Antibody variants against a heme-degrading domain-containing protein

Our target is a heme-degrading domain-containing protein from Bacillota. The site is built from helices, loops and a little strand, and it mixes charged, polar and hydrophobic side chains.

Here is the target sequence: MDKHQVIQDEQKVVFNEFTHELGFKIAQRIIEKVKERQLKSVGVRILFDDLLVFQYLMDGKSEDNWLKRKEKTVLDSGHSSLYVFFHQEDYKDWLNDEQYAVCGGGFPIIINDEVRGVIGVSGLKHDEDHALLTETVREFI

We start from this antibody Fv, a heavy and a light variable domain: VH: EVQLVESGGGLVQPGGSLRLSCAASGFILINSYMNWVRQAPGKGLEWVSWISGRKGTTYYADSVKGRFTISRDNAKNSLSLQMNSLRDEDTAVYYCARNMFTEDSRTVSVWGQGTTVTVSS VL: DIQMTQSPSSVSASVGDRVTITCRASQGIDDKLAWYQQKPGKAPKFLIYAASILYSGVPSRFSGSGSGTDFTLTISSLQPEDFATYYCLQDYGDPYTFGGGTKVEIK

The predicted pose of the binder on its target:
């Protein structure tokens, strides 16, 4: 995963529309893939139009605030948290700030070039969280 | 800009005491794990102590436990290391260091330039 | 305590050489390993975390690999500014422990 692939993800992984039910289906599919691939337990969180749509922590996943940090990173930057990782020079000291997550796994819900919400995945290595998230969303768009 | 500046080093006799300080700027210290790491002349790096963020939990290397106390002053945004019952083997450069905040790692990311402690009669 | 065994203790190399440094943990530490560069009289410089992730601003000639107990730092083409001592650090368990260091010297 490199800087160019993350930019392409943000350009291509966009929605014509987004519903709470679609968000729930996406989250379920992420969890299915984790189980099928025997990966570490993850948490999934979805925010849309300032409403918490869904948060689920698989058995064994602790609440450690990373989902909310990834969400804030996306909302404050307008970009995925992996984009922020590759552009750290533009986000001075976010890497050392516990409010943010300068690592993959947060992704904007983009409709008509507007960030309308955030899908977050936490529990895997940062590029794996991002890849699992975007791979899964591509199945629904 | 994030900076860590150590002070308080010097020459002290065995059995004596020193208090090291680390002034932090560019971040709020209570939100970070902070460390002291030392390096004896011509030797490698040795972790000494950390203090957690808001909870203020402390942990010490066995070589200093009971003699050293890590603390912070949130109002001054500073970290301290109180060193008592100093021994010759405590002679080192002492670094103040801050942990990073990512899901992938909690390792040391930012270092001060160090302050020298010499324990000698 | 988790012991970190770093090898070699020193290596003589020329500019342009590929340099490989290893670090071995006394128990599994997943990918919880960092690498630091230190020049004489200076504080350590952060290079790599989580075994393989480059810190911002670190040249791409540096790379890290490994998981479990065996880890490697590689400099693909040594530059004059890379002559230094390199340390690994595990952040898997308390206390944090460093390797003994590897000095990279001019041949």
């Amino acid at each position: 995963m490199d800087k160019h692939q993350v930019i392409q993800d943000e350009q291509k992984v966009v929605f014509n529309e987004f519903t709470h039910e679609l968000g729930f289906k996406i989250a379920q599919r992420i969890i299915e893939k984790v189980k099928e691939r025997q990966l570490k337990s993850v948490g999934v969180r979805i925010l849309f139009d300032d409403l918490l749509v869904f948060q689920y922590l698989m058995d064994g996943k602790s609440e450690d605030n990373w989902l909310k940090r990834k969400e804030k990173t996306v909302l404050d930057s307008g970009h995925s948290s992996l984009y922020v990782f590759f552009h750290q020079e533009d986000y001075k000291d976010w890497l050392n700030d516990e409010q943010y997550a300068v690592c993959g796994g947060g992704f904007p819900i983009i409709i008509n070039d507007e960030v309308r919400g955030v899908i977050g995945v936490s529990g895997l290595k940062h590029d794996e969280d991002h890849a699992l998230l975007t791979e899964t969303v591509r199945e629904f768009i | 800009e994030v900076q860590l500046v150590e002070s308080g080093g010097g020459l002290v006799q065995p059995g004596g005491s020193l208090r090291l300080s680390c002034a932090a700027s560019g971040f709020i210290l209570i939100n970070s794990y902070m460390n002291w790491v030392r390096q004896a002349p011509g030797k490698g790096l040795e972790w000494v102590s950390w203090i957690s963020g808001r909870k203020g939990t402390t942990y010490y290397a066995d070589s200093v436990k009971g003699r050293f106390t890590i603390s912070r002053d949130n109002a001054k945004n500073s970290l301290s290391l109180q060193m008592n019952s100093l021994r010759d083997e405590d002679t080192a450069v002492y670094y103040c260091a801050r942990n990073m905040f990512t899901e992938d790692s909690r390792t040391v990311s930012v270092w001060g330039q160090g302050t020298t402690v010499t324990v000698s009669s | 305590d988790i012991q970190m065994t770093q090898s070699p203790s020193s290596v003589s190399a020329s500019v342009g050489d590929r340099v490989t440094i290893t670090c071995r943990a006394s128990q599994g530490i997943d990918d919880k390993l960092a690498w630091y560069q230190q020049k004489p009289g200076k504080a350590p410089k952060f290079l790599i975390y989580a075994a393989s992730i480059l810190y911002s601003g670190v040249p791409s000639r540096f790379s890290g690999s490994g998981s479990g107990t065996d880890f490697t730092l590689t400099i693909s083409s040594l530059q004059p500014e890379d002559f230094a001592t390199y340390y690994c650090l595990q952040d898997y368990g308390d206390p944090y422990t460093f390797g003994g260091g590897t000095k990279v010297e001019i041949k």

Numbering runs sequentially along each chain, not by an antibody scheme, and binder residues are marked heavy or light. Structures and outcomes are computed rather than measured, with each effect resting on how a prediction model scores the interface.

We begin with heavy R54K, in CDR-H2, and the variant ranks about level with the start. One positive side chain replaces another. Neither design settles into a reliable position on the target, so there are no contacts to compare, and the start remains the best design so far.

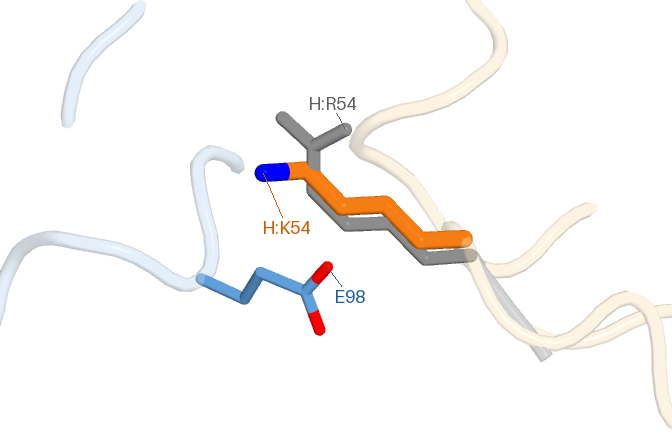
Heavy R54K near target Glu98, the old binder laid onto the new pose, with the old side chain gray, the new one orange and target residues blue. Throughout, dashed lines are the polar contacts of just the one model drawn; the text follows the consensus of the predictions, so the two can differ.

Next is heavy S109T, in CDR-H3, which ranks worse. Threonine keeps the hydroxyl and adds a methyl group close to the backbone. That bulk may be unwelcome, but with both poses uncertain, no contact explains the result. We keep the serine.

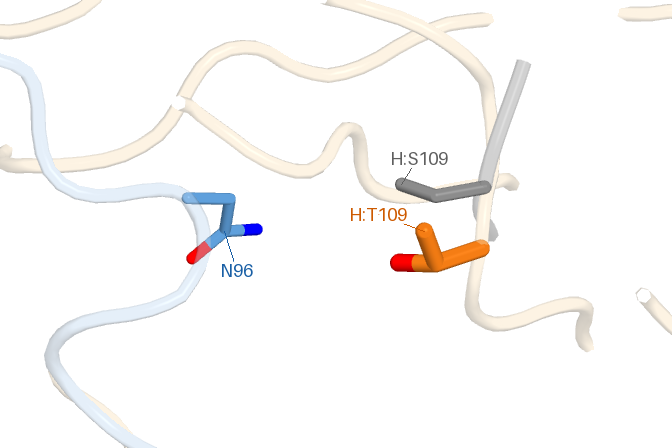
Heavy S109T, shown with target Asn96.

Heavy F101G and D104I arrive together in CDR-H3, and the pair is inferior by the score. An aromatic ring gives way to flexible glycine, and an acid to a branched hydrocarbon. The placement is still unresolved, and we cannot divide the loss between the two mutations.

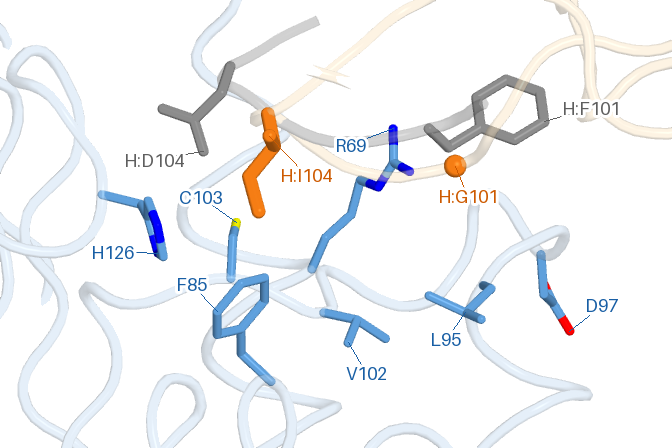
Heavy F101G and D104I among target residues including Arg69, Phe85, Leu95 and His126.

Now take heavy N99S, in the same loop. Predicted affinity increases greatly. The antibody now has a credible pose, yet heavy Ser99 only grazes target Asn96, so its direct contact does not explain the gain. Perhaps asparagine favors a loop shape that fits the site poorly. We carry N99S forward in the best design so far.

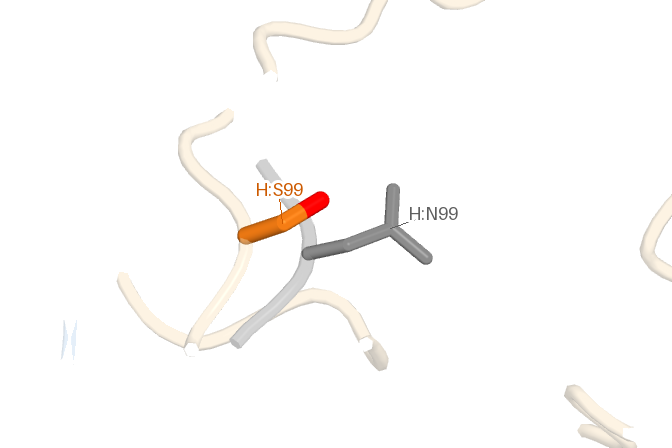
Heavy N99S, with no target residue near enough to be drawn.

On that background, heavy S99P with D104S is predicted to destabilize the complex severely. Before the change, heavy Ser99 brushes target Asn96 and heavy Asp104 rests against target His126; afterwards, no dependable pose remains. Proline could restrict the loop's backbone, or the shorter serine could give up support from the histidine. Neither mutation is kept.

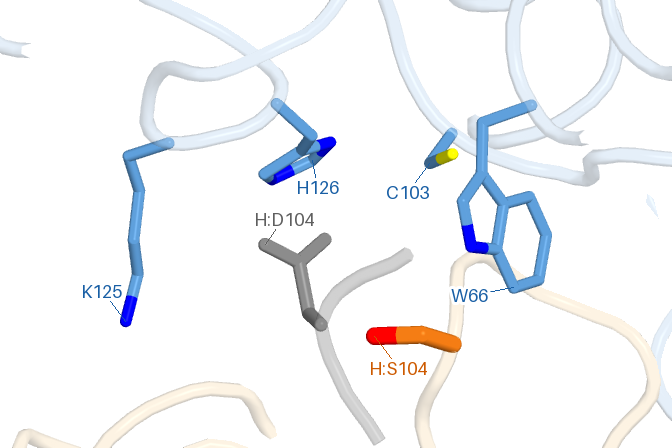
Heavy D104S with target Trp66, Cys103 and His126, the variant laid onto the earlier design's pose.

Heavy D104F, on its own, is superior by the score. Where the aspartate lies against target His126 alone, the phenylalanine reaches both His126 and Cys103. A broad nonpolar ring plausibly suits a patch made of an imidazole and a sulfur-bearing side chain.

The neighbors adjust too. Heavy Thr102 leaves target Cys103, and heavy Glu103 loses its packing against target Ser122 and its hydrogen bond to the backbone of target Gly123. Meanwhile, heavy Val2 meets target Asp93. The best design so far now carries N99S and D104F.

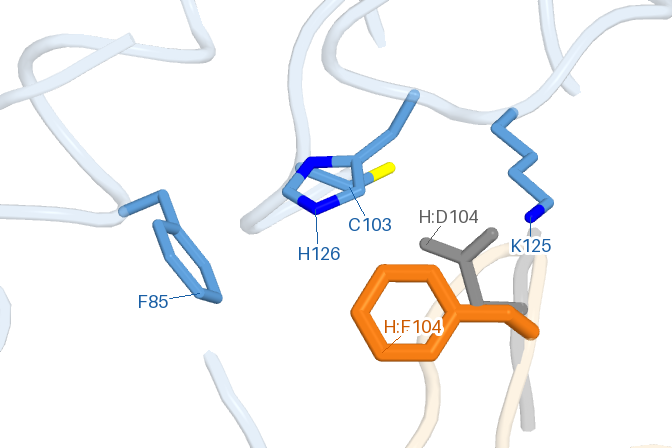
Heavy D104F beside target Phe85, Cys103, Lys125 and His126.

With heavy R54K and F101E, predicted affinity decreases sharply. In the best design so far, heavy Phe101 nestles against target Trp66, Arg69 and Glu98 and shares a backbone hydrogen bond with target Leu95, while the backbone of heavy Arg54 bonds to target Glu98. The variant cannot be placed reliably. F101E is the likelier cause, since it removes a ring and would put an acid near another acid. Still, R54K has been tried alone only in a design with an uncertain pose.

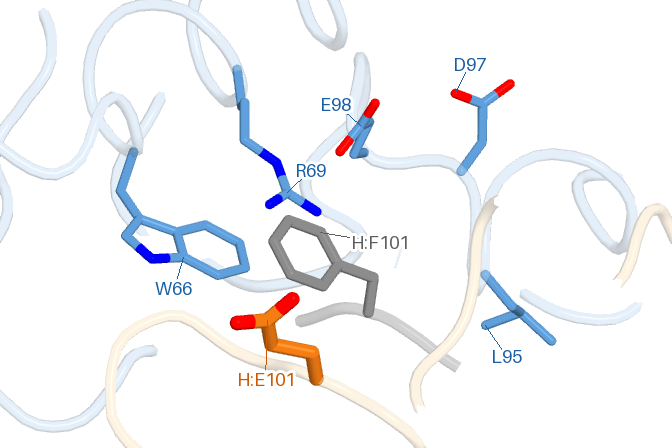
Heavy F101E with target Trp66, Arg69, Leu95 and Glu98.

Another CDR-H3 pair, heavy R98K and E103L, ranks far worse. Consider what the original residues do. Heavy Arg98 forms a salt bridge with target Asp93, lies against target Asn96 and hydrogen-bonds to its backbone. Heavy Glu103 forms a salt bridge with target Lys70, bonds to target Ser122 and leans on target Trp66, though it sits near the like charge of target Asp129.

After the mutations, the pose is in doubt. Lysine keeps the charge but lacks arginine's flat array of hydrogen-bond donors, and leucine can make none of glutamate's polar contacts. Either loss could matter.

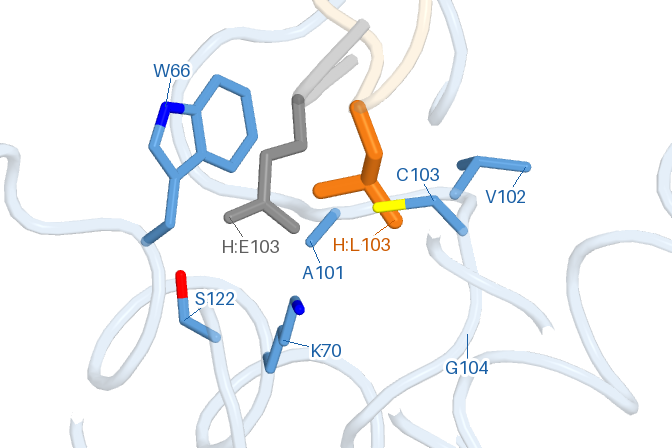
Heavy E103L with target Trp66, Lys70 and Ser122, the variant laid onto the earlier design's pose.

Heavy R98H alone is far inferior by the score. Replacing this one arginine is enough to lose a well-defined pose. Histidine is shorter and mostly uncharged, so it probably cannot both pair with target Asp93 and reach the backbone of target Asn96.

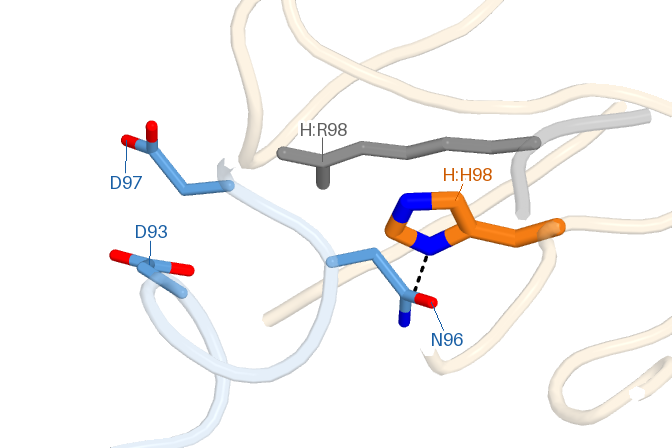
Heavy R98H near target Asp93, Asn96 and Asp97.

Combining heavy R98Y with V110E, also in CDR-H3, is predicted to destabilize the complex greatly. Again the antibody has no clear position. Tyrosine cannot replace the salt bridge, and where heavy Val110 lightly touches target Asn96, glutamate would add negative charge near an acidic stretch. Losing the arginine may be explanation enough, though the glutamate's share is unknown.

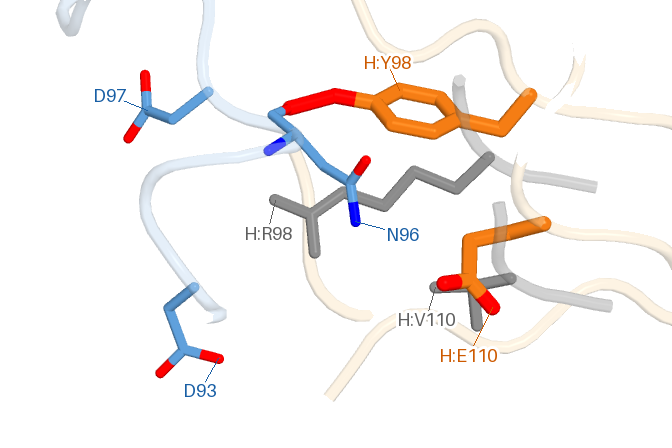
Heavy R98Y and V110E with target Asp93, Asn96 and Asp97.

Moving to CDR-H1, heavy N31F ranks worse than the best design so far. Both asparagine and phenylalanine lie against target Gln99 and make a backbone-to-backbone hydrogen bond with target Glu98. The ring gains no new partner on this polar surface, and elsewhere heavy Val2 parts from target Asp93. These small differences do not clearly account for the drop.

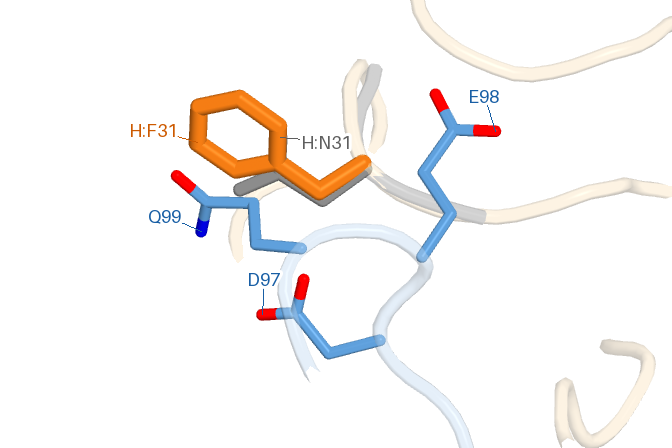
Heavy N31F alongside target Asp97, Glu98 and Gln99.

Back in CDR-H3, heavy S99L leaves predicted affinity essentially unchanged. Like serine, leucine only skims target Asn96. Heavy Thr102 picks up target Val102 and heavy Phe104 picks up target Phe85, while heavy Val2 loses target Asp93 and heavy Phe101 loses target Glu98. Since the larger leucine is tolerated, small size is unlikely to explain serine's advantage over asparagine. Serine stays.

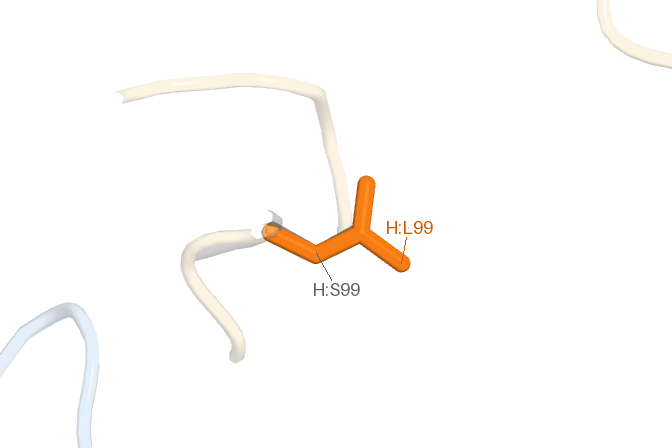
Heavy S99L, with no target residue close enough to appear.

For heavy G53N in CDR-H2 together with heavy E103Y, the ranking is far worse. Heavy Gly53 originally sits at the very edge of target Glu98, and the variant has no trustworthy pose. Asparagine might crowd that turn of the loop, while tyrosine would forfeit the salt bridge to target Lys70. Both variants that replace heavy Glu103 fare badly, but each carries a second mutation.

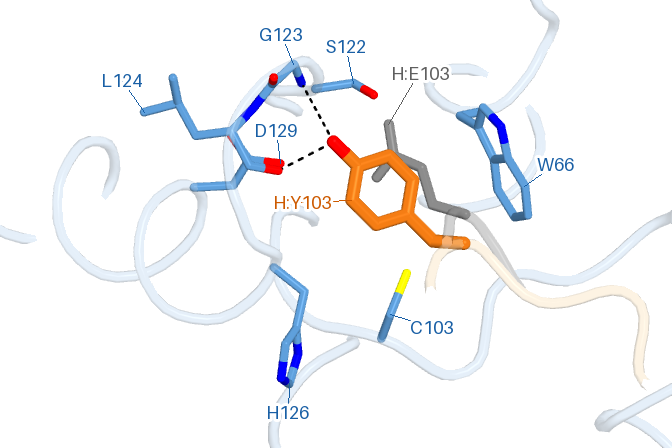
Heavy E103Y among target residues including Trp66, Ser122, His126 and Asp129.

In CDR-L2 we have light I53T and S56R, and predicted affinity decreases. Light Thr53 still meets target Phe85, as the isoleucine does. Light Arg56 lies along target Gln88 and Glu89, where serine hardly reaches Glu89, and heavy Val2 loses target Asp93. So added contact need not improve a design. Threonine may be a poorer partner for the aromatic ring, but the pair does not isolate that effect.

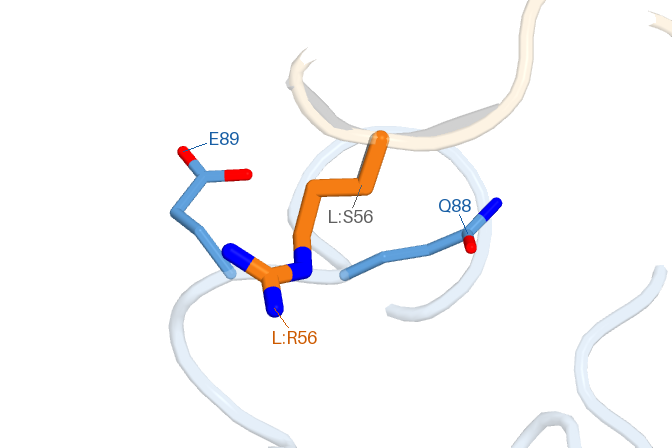
Light S56R with target Gln88 and Glu89.

Heavy F101H, joined by light G93D in CDR-L3, is predicted to stabilize the complex. Histidine retains the packing against target Trp66 and the backbone bond with target Leu95. It now hydrogen-bonds to target Arg69, which phenylalanine merely rests against, and it gives up target Glu98. Heavy Tyr33 takes up contact with that glutamate, light Tyr49 reaches target Leu95, and heavy Val2 leaves target Asp93.

Light position 93 has no consistent target contact as either glycine or aspartate. A polar ring suiting a partly aromatic, partly charged patch is therefore an attractive explanation, but neither mutation is tested alone. Both are kept.

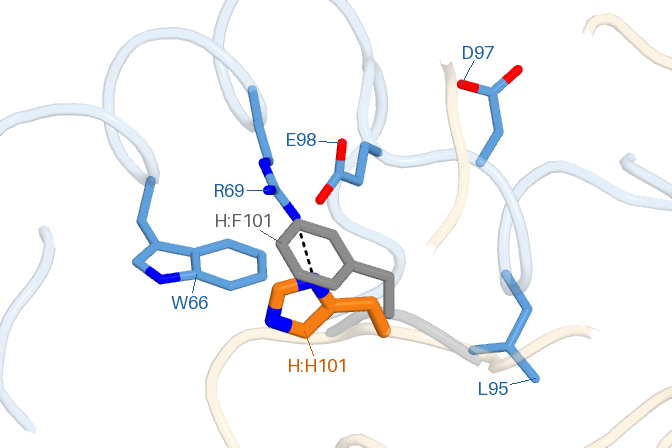
Heavy F101H with target Trp66, Arg69, Leu95 and Glu98.

That gives us the best design overall, carrying heavy N99S, F101H and D104F and light G93D. It ranks far better than the start, and its interface is predicted with moderate confidence.

Here is its sequence: VH: EVQLVESGGGLVQPGGSLRLSCAASGFILINSYMNWVRQAPGKGLEWVSWISGRKGTTYYADSVKGRFTISRDNAKNSLSLQMNSLRDEDTAVYYCARSMHTEFSRTVSVWGQGTTVTVSS VL: DIQMTQSPSSVSASVGDRVTITCRASQGIDDKLAWYQQKPGKAPKFLIYAASILYSGVPSRFSGSGSGTDFTLTISSLQPEDFATYYCLQDYDDPYTFGGGTKVEIK

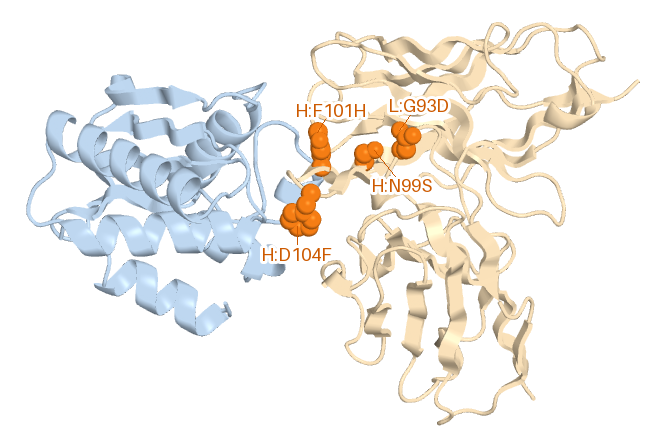
The whole final complex, with the target pale blue, the binder pale orange and side chains that differ from the start as orange spheres.

So what does this target want from a binder? The predictions favor an interface carried by CDR-H3. The clearest preferences are arginine at heavy 98, facing target Asp93 and Asn96, and phenylalanine over aspartate at heavy 104, against target Cys103 and His126. Paired mutations suggest a ring at heavy 101 against target Trp66, perhaps best one that can also bond to target Arg69, and glutamate at heavy 103 for target Lys70 and Ser122. At heavy 99, serine and leucine both serve.

Around that core, heavy Met100 and Thr102 and light Tyr49 and Tyr55 gather on target Leu95, and light Ile53 offers a nonpolar surface to target Phe85. Small polar residues hold the nearby stretch: heavy Ser32 and Ser109 bond to target Asn96, and the backbone of heavy Asn31 to that of target Glu98.

The predictions disfavor replacing heavy Arg98, as well as asparagine at heavy 99 and phenylalanine at heavy 31. Less certainly, they argue against threonine at heavy 109, proline at heavy 99, glycine or an acid at heavy 101, and trading the charge of heavy Glu103 for hydrophobic bulk.